The surface this binder covers is a helix near the start of the target's chain, together with neighbouring loops and strands. The target is a phospholipase D-like domain-containing protein from Actinomycetes, and the binder is a 67-residue minibinder.

Target sequence: MRARTIRRGHNRTTDDLRALMQSLFVAELLQPSDELWLISPWISDIAVIDNADLGFSGLQPDWGARDILLSEILGALTVRGCAVYVELRPDDHNTRFVKRLRAAAPSGASLNLRTSEVLHEKGLLADSFILSGSMNVTYSGVQLLDELVRLDTSASAIAEARLAFRARWGIA

Starting binder: DKDKKELREDFADAFFIFLEKALGKKPDEWSFEEIRKFIKENPYKFNEYFPGVSPEELLDALEEEME

Predicted structure:
């Protein structure tokens, strides 16, 4: 498999980034990673999957004809056996996302949520990819910050990111 | 355009991740005919999972890379 590092310029649209995130999360819903990490100082519960025409009912039949929010997707992943790790600041900006995420994950699911007052790392890590850089998941599905975003599917980049994230949480 | 090329490469990577999960095989075990058959038999899934991506353009690019 070819390793590729992709850099996104300041003028890329939010719709392009959302479409990429939709594609990545759809694949995760089909076959969940063993672990998924979402680390960002600020996380809004953005719309990620466009289910307006019921196009994704094969993956999750109880989703209605509407946008599917990040919290709902992460909750569904925990139901499907993914160990989900989320780290963010203890900031009022994050309160609604955290409440919805906890409600979306059933009791006993592997949802691991942590707040850190000093948090500068940002990343979305699964078994098959790492999205890294200064991307903030902000404001109700409309805006990503105009920052450098890097998608990397190489095994070495994924392993390095996993080691760094696990070390951050004190787990081996 | 460089930005459009990079975006197509991002979607190609996302599609490869999806396809590996859907077919249950590693990429070096795929044949182009298997991928073409999957898309033909599941056009609804392709359009649902990768809206805004031309399957014909993606298949053309994949055919060149797999040769």
């Amino acid at each position: 498999m070819r390793a590729r590092t992709i850099r996104r310029g300041h003028n890329r649209t939010t719709d392009d980034l959302r479409a990429l995130m939709q594609s990545l999360f759809v694949a995760e819903l089909l076959q969940p990673s063993d672990e998924l990490w979402l680390i960002s100082p600020w996380i809004s519960d953005i719309a990620v999957i466009d289910n307006a025409d019921l196009g994704f009912s094969g993956l999750q039949p109880d989703w209605g004809a509407r946008d599917i929010l990040l919290s709902e997707i992460l909750g569904a992943l925990t139901v499907r056996g993914c160990a989900v790790y989320v780290e963010l600041r203890p900031d009022d900006h994050n309160t609604r996302f955290v409440k919805r995420l906890r409600a979306a994950a059933p009791s006993g699911a592997s949802l691991n949520l942590r707040t850190s007052e000093v948090l500068h790392e940002k990343g979305l890590l699964a078994d098959s990819f790492i999205l890294s850089g200064s991307m903030n998941v902000t404001y109700s599905g409309v805006q990503l910050l105009d920052e450098l975003v890097r998608l990397d599917t190489s095994a070495s980049a994924i392993a390095e990111a996993r080691l760094a994230f696990r070390a951050r949480w004190g787990i081996a | 355009d460089k930005d459009k090329k990079e975006l197509r490469e991002d979607f190609a990577d996302a599609f490869f991740i999806f396809l590996e999960k859907a077919l249950g095989k590693k990429p070096d075990e795929w044949s182009f005919e298997e991928i073409r058959k999957f898309i033909k038999e599941n056009p609804y899934k392709f359009n649902e999972y990768f809206p805004g991506v031309s399957p014909e353009e993606l298949l053309d690019a994949l055919e060149e890379e797999m040769e």

Every structure and outcome here is computed, and none has been checked by experiment. Mutations are always in the binder, and each candidate is built from the current lead, the best design so far.

Problem: Does A14->M, in the binder's first helix, damage the interface?

Solution: Yes, predicted binding suffers. Neither the starting design nor this candidate can be placed reliably on the target, so no contact explains the loss.

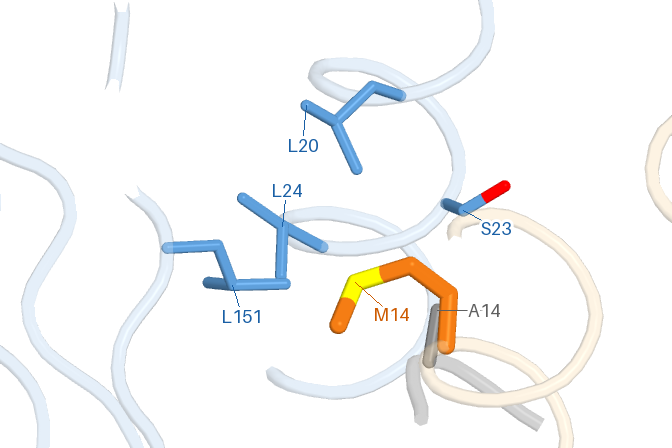
A14->M near target L20, S23, L24 and L151, with the old side chain gray, the new one orange and target residues blue. Here and below, any dashes link polar atoms that lie close in one sampled model; the text follows the consensus of the predictions, so the two can differ.

Problem: Would E6->Q, A14->E and K21->A together raise or lower binding?

Solution: Lower it, the prediction says. All three alter charge on the first helix, but the binder's placement stays uncertain and their effects cannot be separated.

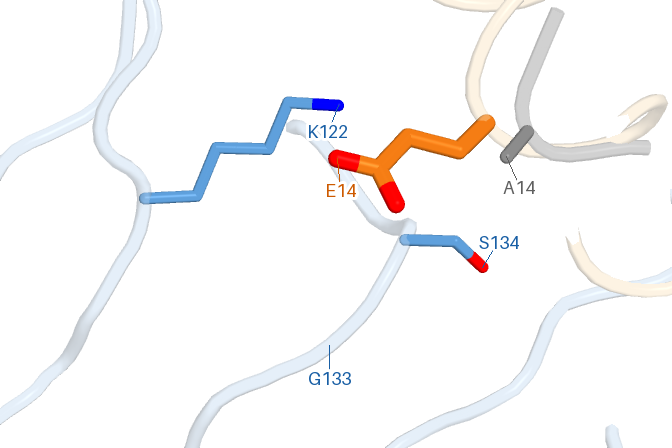
A14->E near target K122, G133 and S134, with the old binder overlaid on the new pose.

Problem: Does L7->A reduce the binder's hold on the target?

Solution: No, the modelled hold is about the same. With no dependable pose, trimming this first-helix side chain tells us little, and the starting design stays.

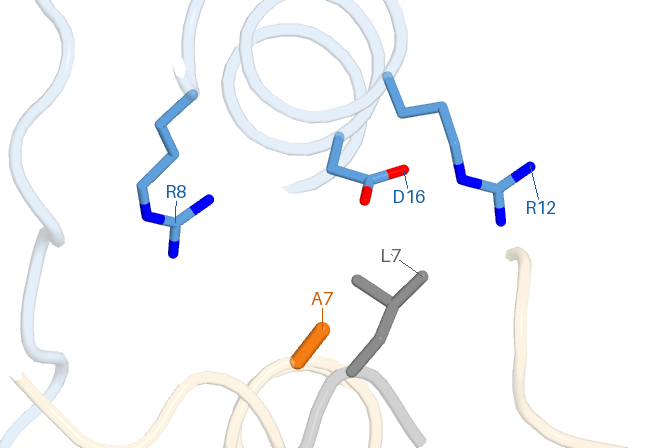
L7->A near target R8, R12 and D16.

Problem: Does K21->Y harm the interface?

Solution: Yes, binding is expected to suffer. A flexible positive side chain becomes an aromatic ring, but both poses are too uncertain to say why that matters.

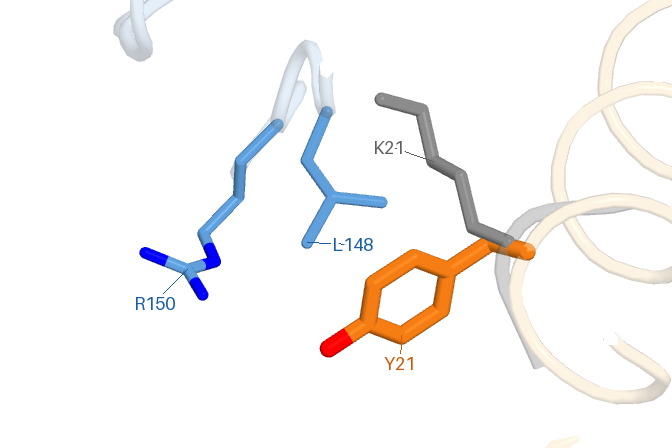
K21->Y near target L148 and R150, with the old binder overlaid on the new pose.

Problem: Should F11->W move binding up or down?

Solution: Neither; predicted binding hardly changes. The larger ring on the first helix still leaves the binder without a settled position.

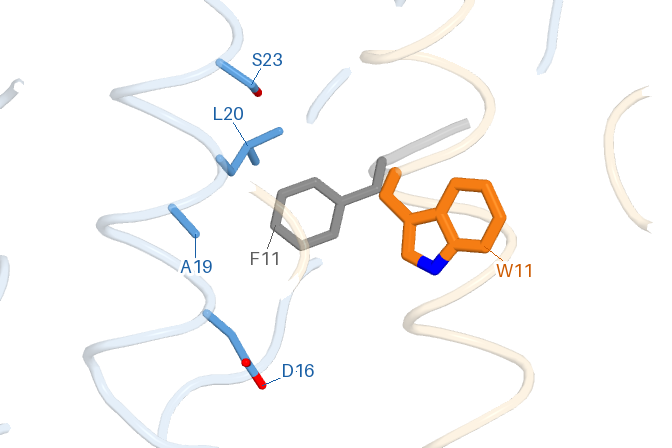
F11->W near target D16, A19, L20 and S23.

Problem: Does E48->R, in the third helix, loosen the hold?

Solution: No, the predicted hold becomes firmer, and a credible pose appears. R48 forms salt bridges with target D50 and D53, hydrogen-bonds to the backbone of D50 and rests against target F56. Its own backbone hydrogen-bonds to target Q22. This acidic loop would plausibly repel glutamate and welcome arginine. The candidate becomes the current lead.

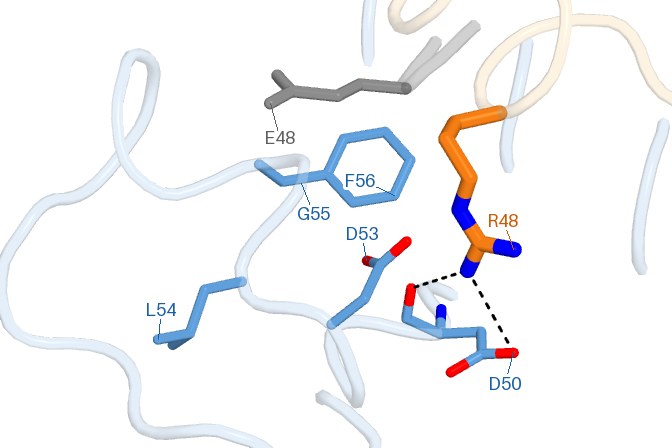
E48->R near target D50, D53, G55 and F56.

Problem: Is P51->S damaging to the interface?

Solution: Yes, computed binding suffers. P51, in the loop after the third helix, lies against target A19, and with serine the pose becomes unreliable again. Proline probably supplies both a nonpolar contact and a stiffer loop.

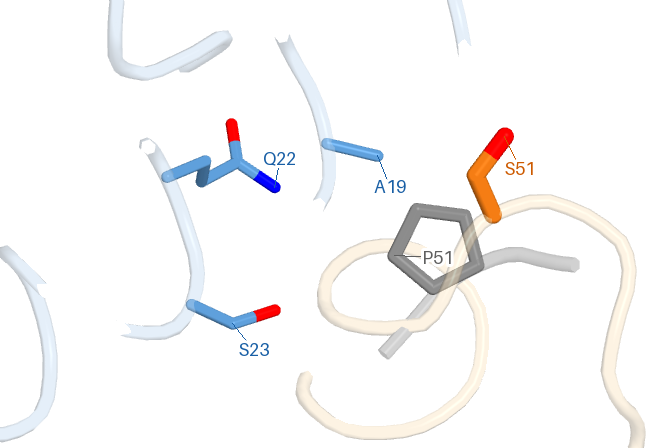
P51->S near target A19, Q22 and S23.

Problem: Relative to the current lead, does Y49->L raise or lower binding?

Solution: It raises predicted binding. Y49, on the third helix, touches target V26 and F56 and makes a backbone hydrogen bond to target S23. Leucine keeps the nonpolar contacts and lies against Q22 and S23, though the hydrogen bond goes. The pose shifts, and binder A14 leaves target L24. The smaller side chain may simply nestle better here, and we carry it forward.

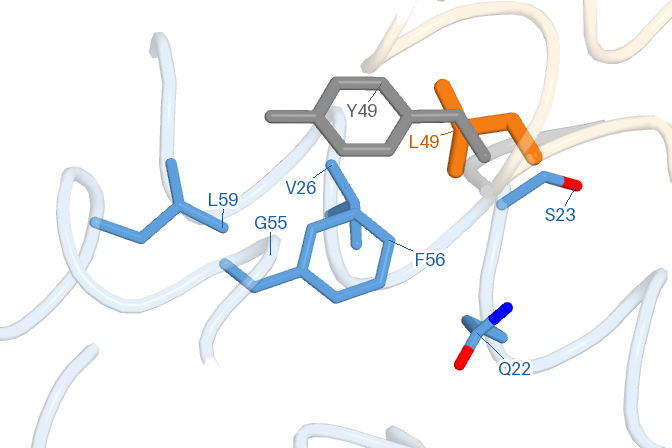
Y49->L near target Q22, S23, V26 and F56.

Problem: Do K4->Y, D13->N and R48->W weaken the hold?

Solution: Yes, the modelled hold is greatly reduced, and no trustworthy pose remains. In the current lead, K4 sits against the like charge of target R12, D13 touches target T153, and R48 pairs with target D50 and D53. Losing those salt bridges is a reasonable suspect, but this candidate does not isolate it.

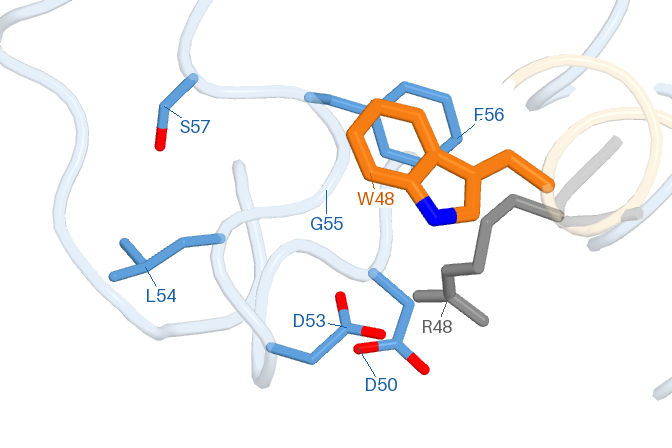
R48->W near target D50, D53 and F56, overlaid on the earlier design's pose.

Problem: Do A14->L, F18->L and R48->G damage the interface?

Solution: Yes, predicted binding suffers severely, and the placement is again uncertain. Beforehand, A14 only grazes target L20, S23, L24 and L151, while F18 covers target A27 and L30. Glycine gives up the arginine's salt bridges and may loosen the helix, but either leucine could share the blame.

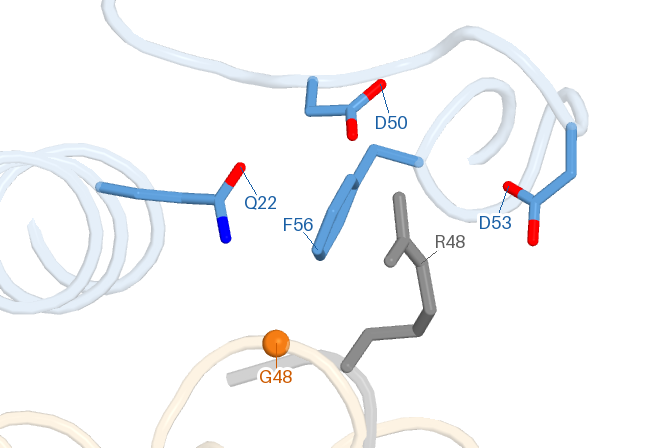
R48->G near target Q22, D50, D53 and F56, overlaid on the earlier design's pose.

Problem: Which way does L7->F move binding?

Solution: Down, by the prediction. Leucine and phenylalanine both lean on target D16. The pose shifts and binder F18 picks up target V26, so the contacts offer no clear reason for the loss.

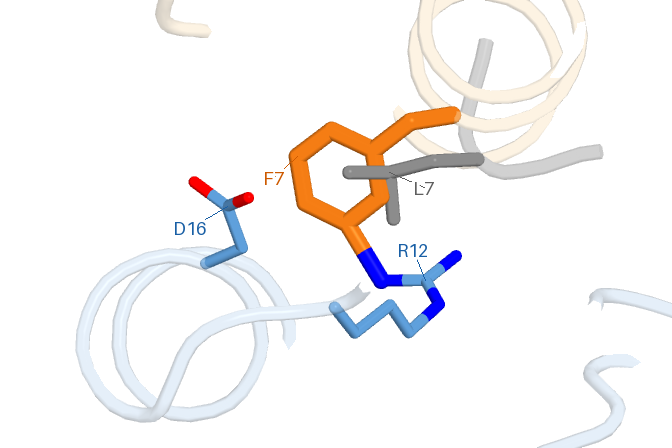
L7->F near target R12 and D16.

Problem: Do L7->F, F11->M and A22->L together reduce the hold?

Solution: No, the predicted hold becomes far firmer. Along the first helix, F7 reaches target A19 as well as D16, and M11 adds target S23 to the A19 and L20 that F11 touches. L22 settles against target L30, which alanine only brushes.

The pose shifts too. Binder A14 regains target L24, and L49 trades its packing against target S23 for a backbone hydrogen bond. R48 gives up its bonds to target D50 and meets target G55. Since L7->F alone lowers predicted binding, its company matters; perhaps flexible methionine lets the helix seat differently. We cannot divide the credit, and all three mutations enter the current lead.

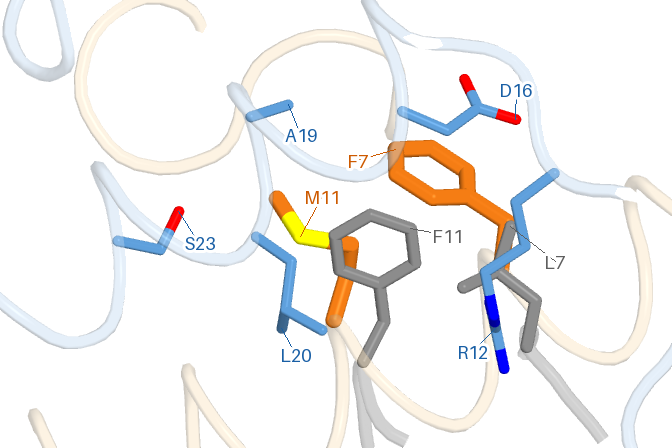
F11->M and L7->F near target D16, A19, L20 and S23.

Problem: Does G52->L hurt the interface?

Solution: Yes, computed binding suffers badly. This loop glycine has no lasting contact, whereas leucine touches target D15, D16 and A19. The pose shifts, and binder R48 presses against target D53. Added contact need not help: leucine may strain a turn suited to glycine, or sit poorly beside the aspartates.

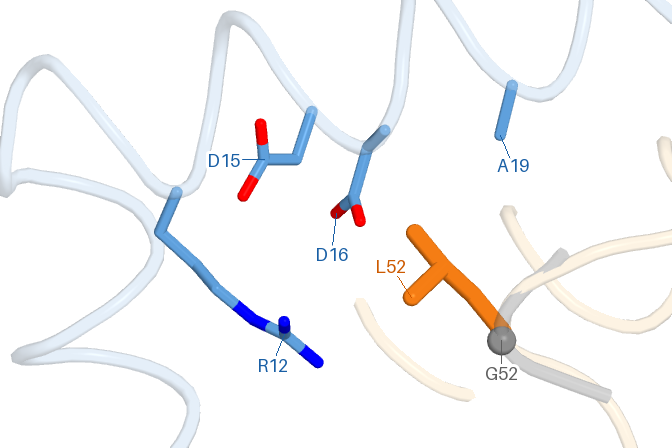
G52->L near target R12, D15, D16 and A19.

Problem: Would D3->E raise or lower binding?

Solution: Neither, as far as the prediction shows. D3, at the start of the first helix, makes no consistent contact, and the longer glutamate just skims target T13. The current lead stays.

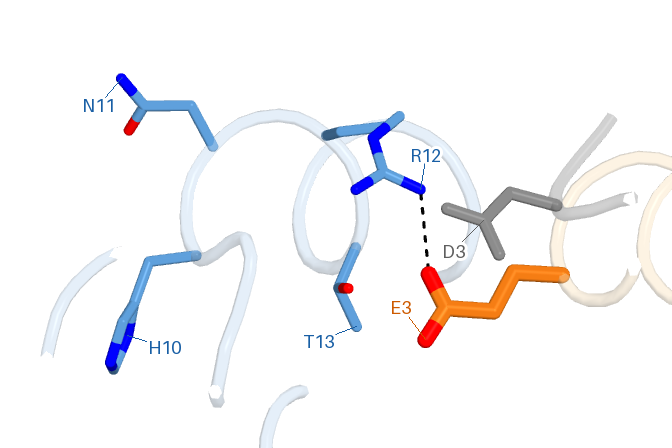
D3->E near target R12 and T13.

Problem: Does F18->Y slacken the hold?

Solution: Yes, the expected hold is reduced. Both rings lie on target A27 and L30, so the contacts alone do not explain it. The added hydroxyl may be poorly accommodated on this nonpolar patch.

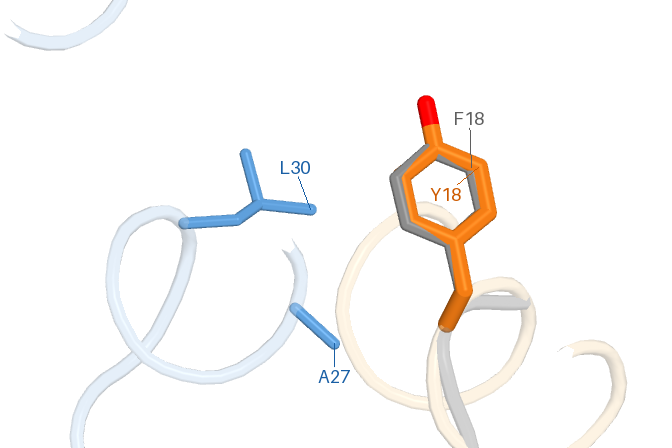
F18->Y near target A27 and L30.

Problem: Do K4->R, F18->Y and N47->S harm the interface?

Solution: Yes, predicted binding suffers. K4 now has no steady partner, and arginine there forms a salt bridge with target D16. Y18 stays on target A27 and L30, while binder position 47 makes no lasting contact either way. F18->Y, unfavorable alone, could account for the result.

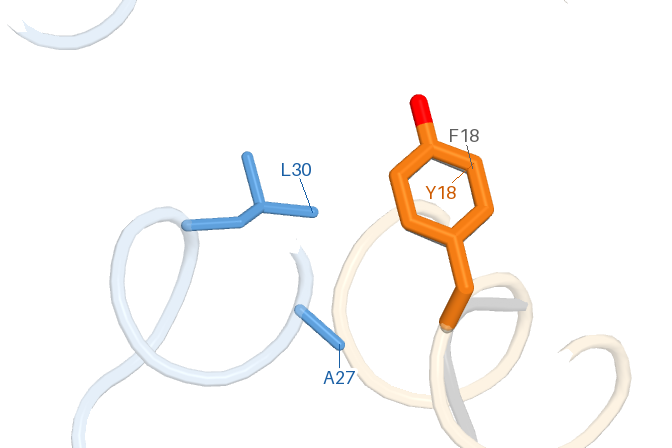
F18->Y near target A27 and L30, in the candidate with K4->R and N47->S.

Problem: Does K4->R by itself raise or lower binding?

Solution: Neither; modelled binding stays about level, and the mutation is not kept. The salt bridge to target D16 forms again, but at the interface's edge it may only replace favorable contacts with water.

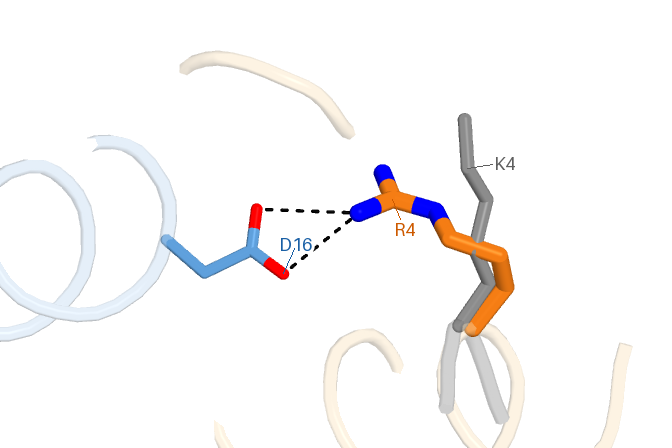
K4->R near target D16.

Problem: Does P51->S reduce the hold when made in the current lead?

Solution: Yes, the predicted hold is much reduced. Serine scarcely reaches target A19, where proline sits snugly. Binder F7 also loses A19, and R48 leaves target G55 and F56 while recovering its bonds to target D50. As before, proline appears to brace this loop against the target.

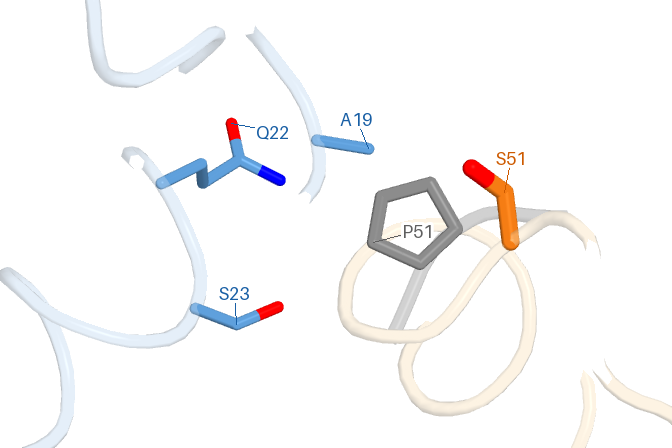
P51->S near target A19, Q22 and S23.

The best design overall carries L7->F, F11->M, A22->L, E48->R and Y49->L. Its predicted binding is far better than the starting design's, and its interface is modelled with confidence.

Final binder: DKDKKEFREDMADAFFIFLEKLLGKKPDEWSFEEIRKFIKENPYKFNRLFPGVSPEELLDALEEEME

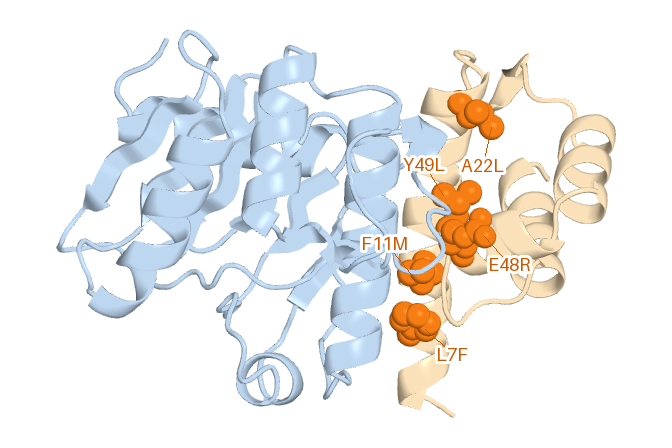
The final complex, with the target pale blue, the binder pale orange and the side chains that differ from the start as orange spheres.

What does this target want? The predictions favor a fitted, largely nonpolar face along its helix. Binder F7 and M11 cover the stretch around target A19 and L20, A14 meets target L24, F18 and L22 cover target L30, and L49 meets target V26. F7, M11 and L22 are supported as a set. Beside the target's acidic loop, the predictions favor arginine at binder position 48, paired with target D53, and in the binder's own loop they favor P51 and G52.

Other modelled contacts complete the interface, although none is tested alone in a reliable pose. Binder D13 and K21 form salt bridges with target R4 and E28, respectively, and binder Y44 hydrogen-bonds to target D53. Binder D10 lies against target L20 and L151, I17 against target S128 and F129, and F50 against target S23.

The predictions argue against giving up the binder's positive charge at 48, and against tyrosine at 18, serine at 51 or leucine at 52. They show little gain from new polar contacts at the tip of the first helix.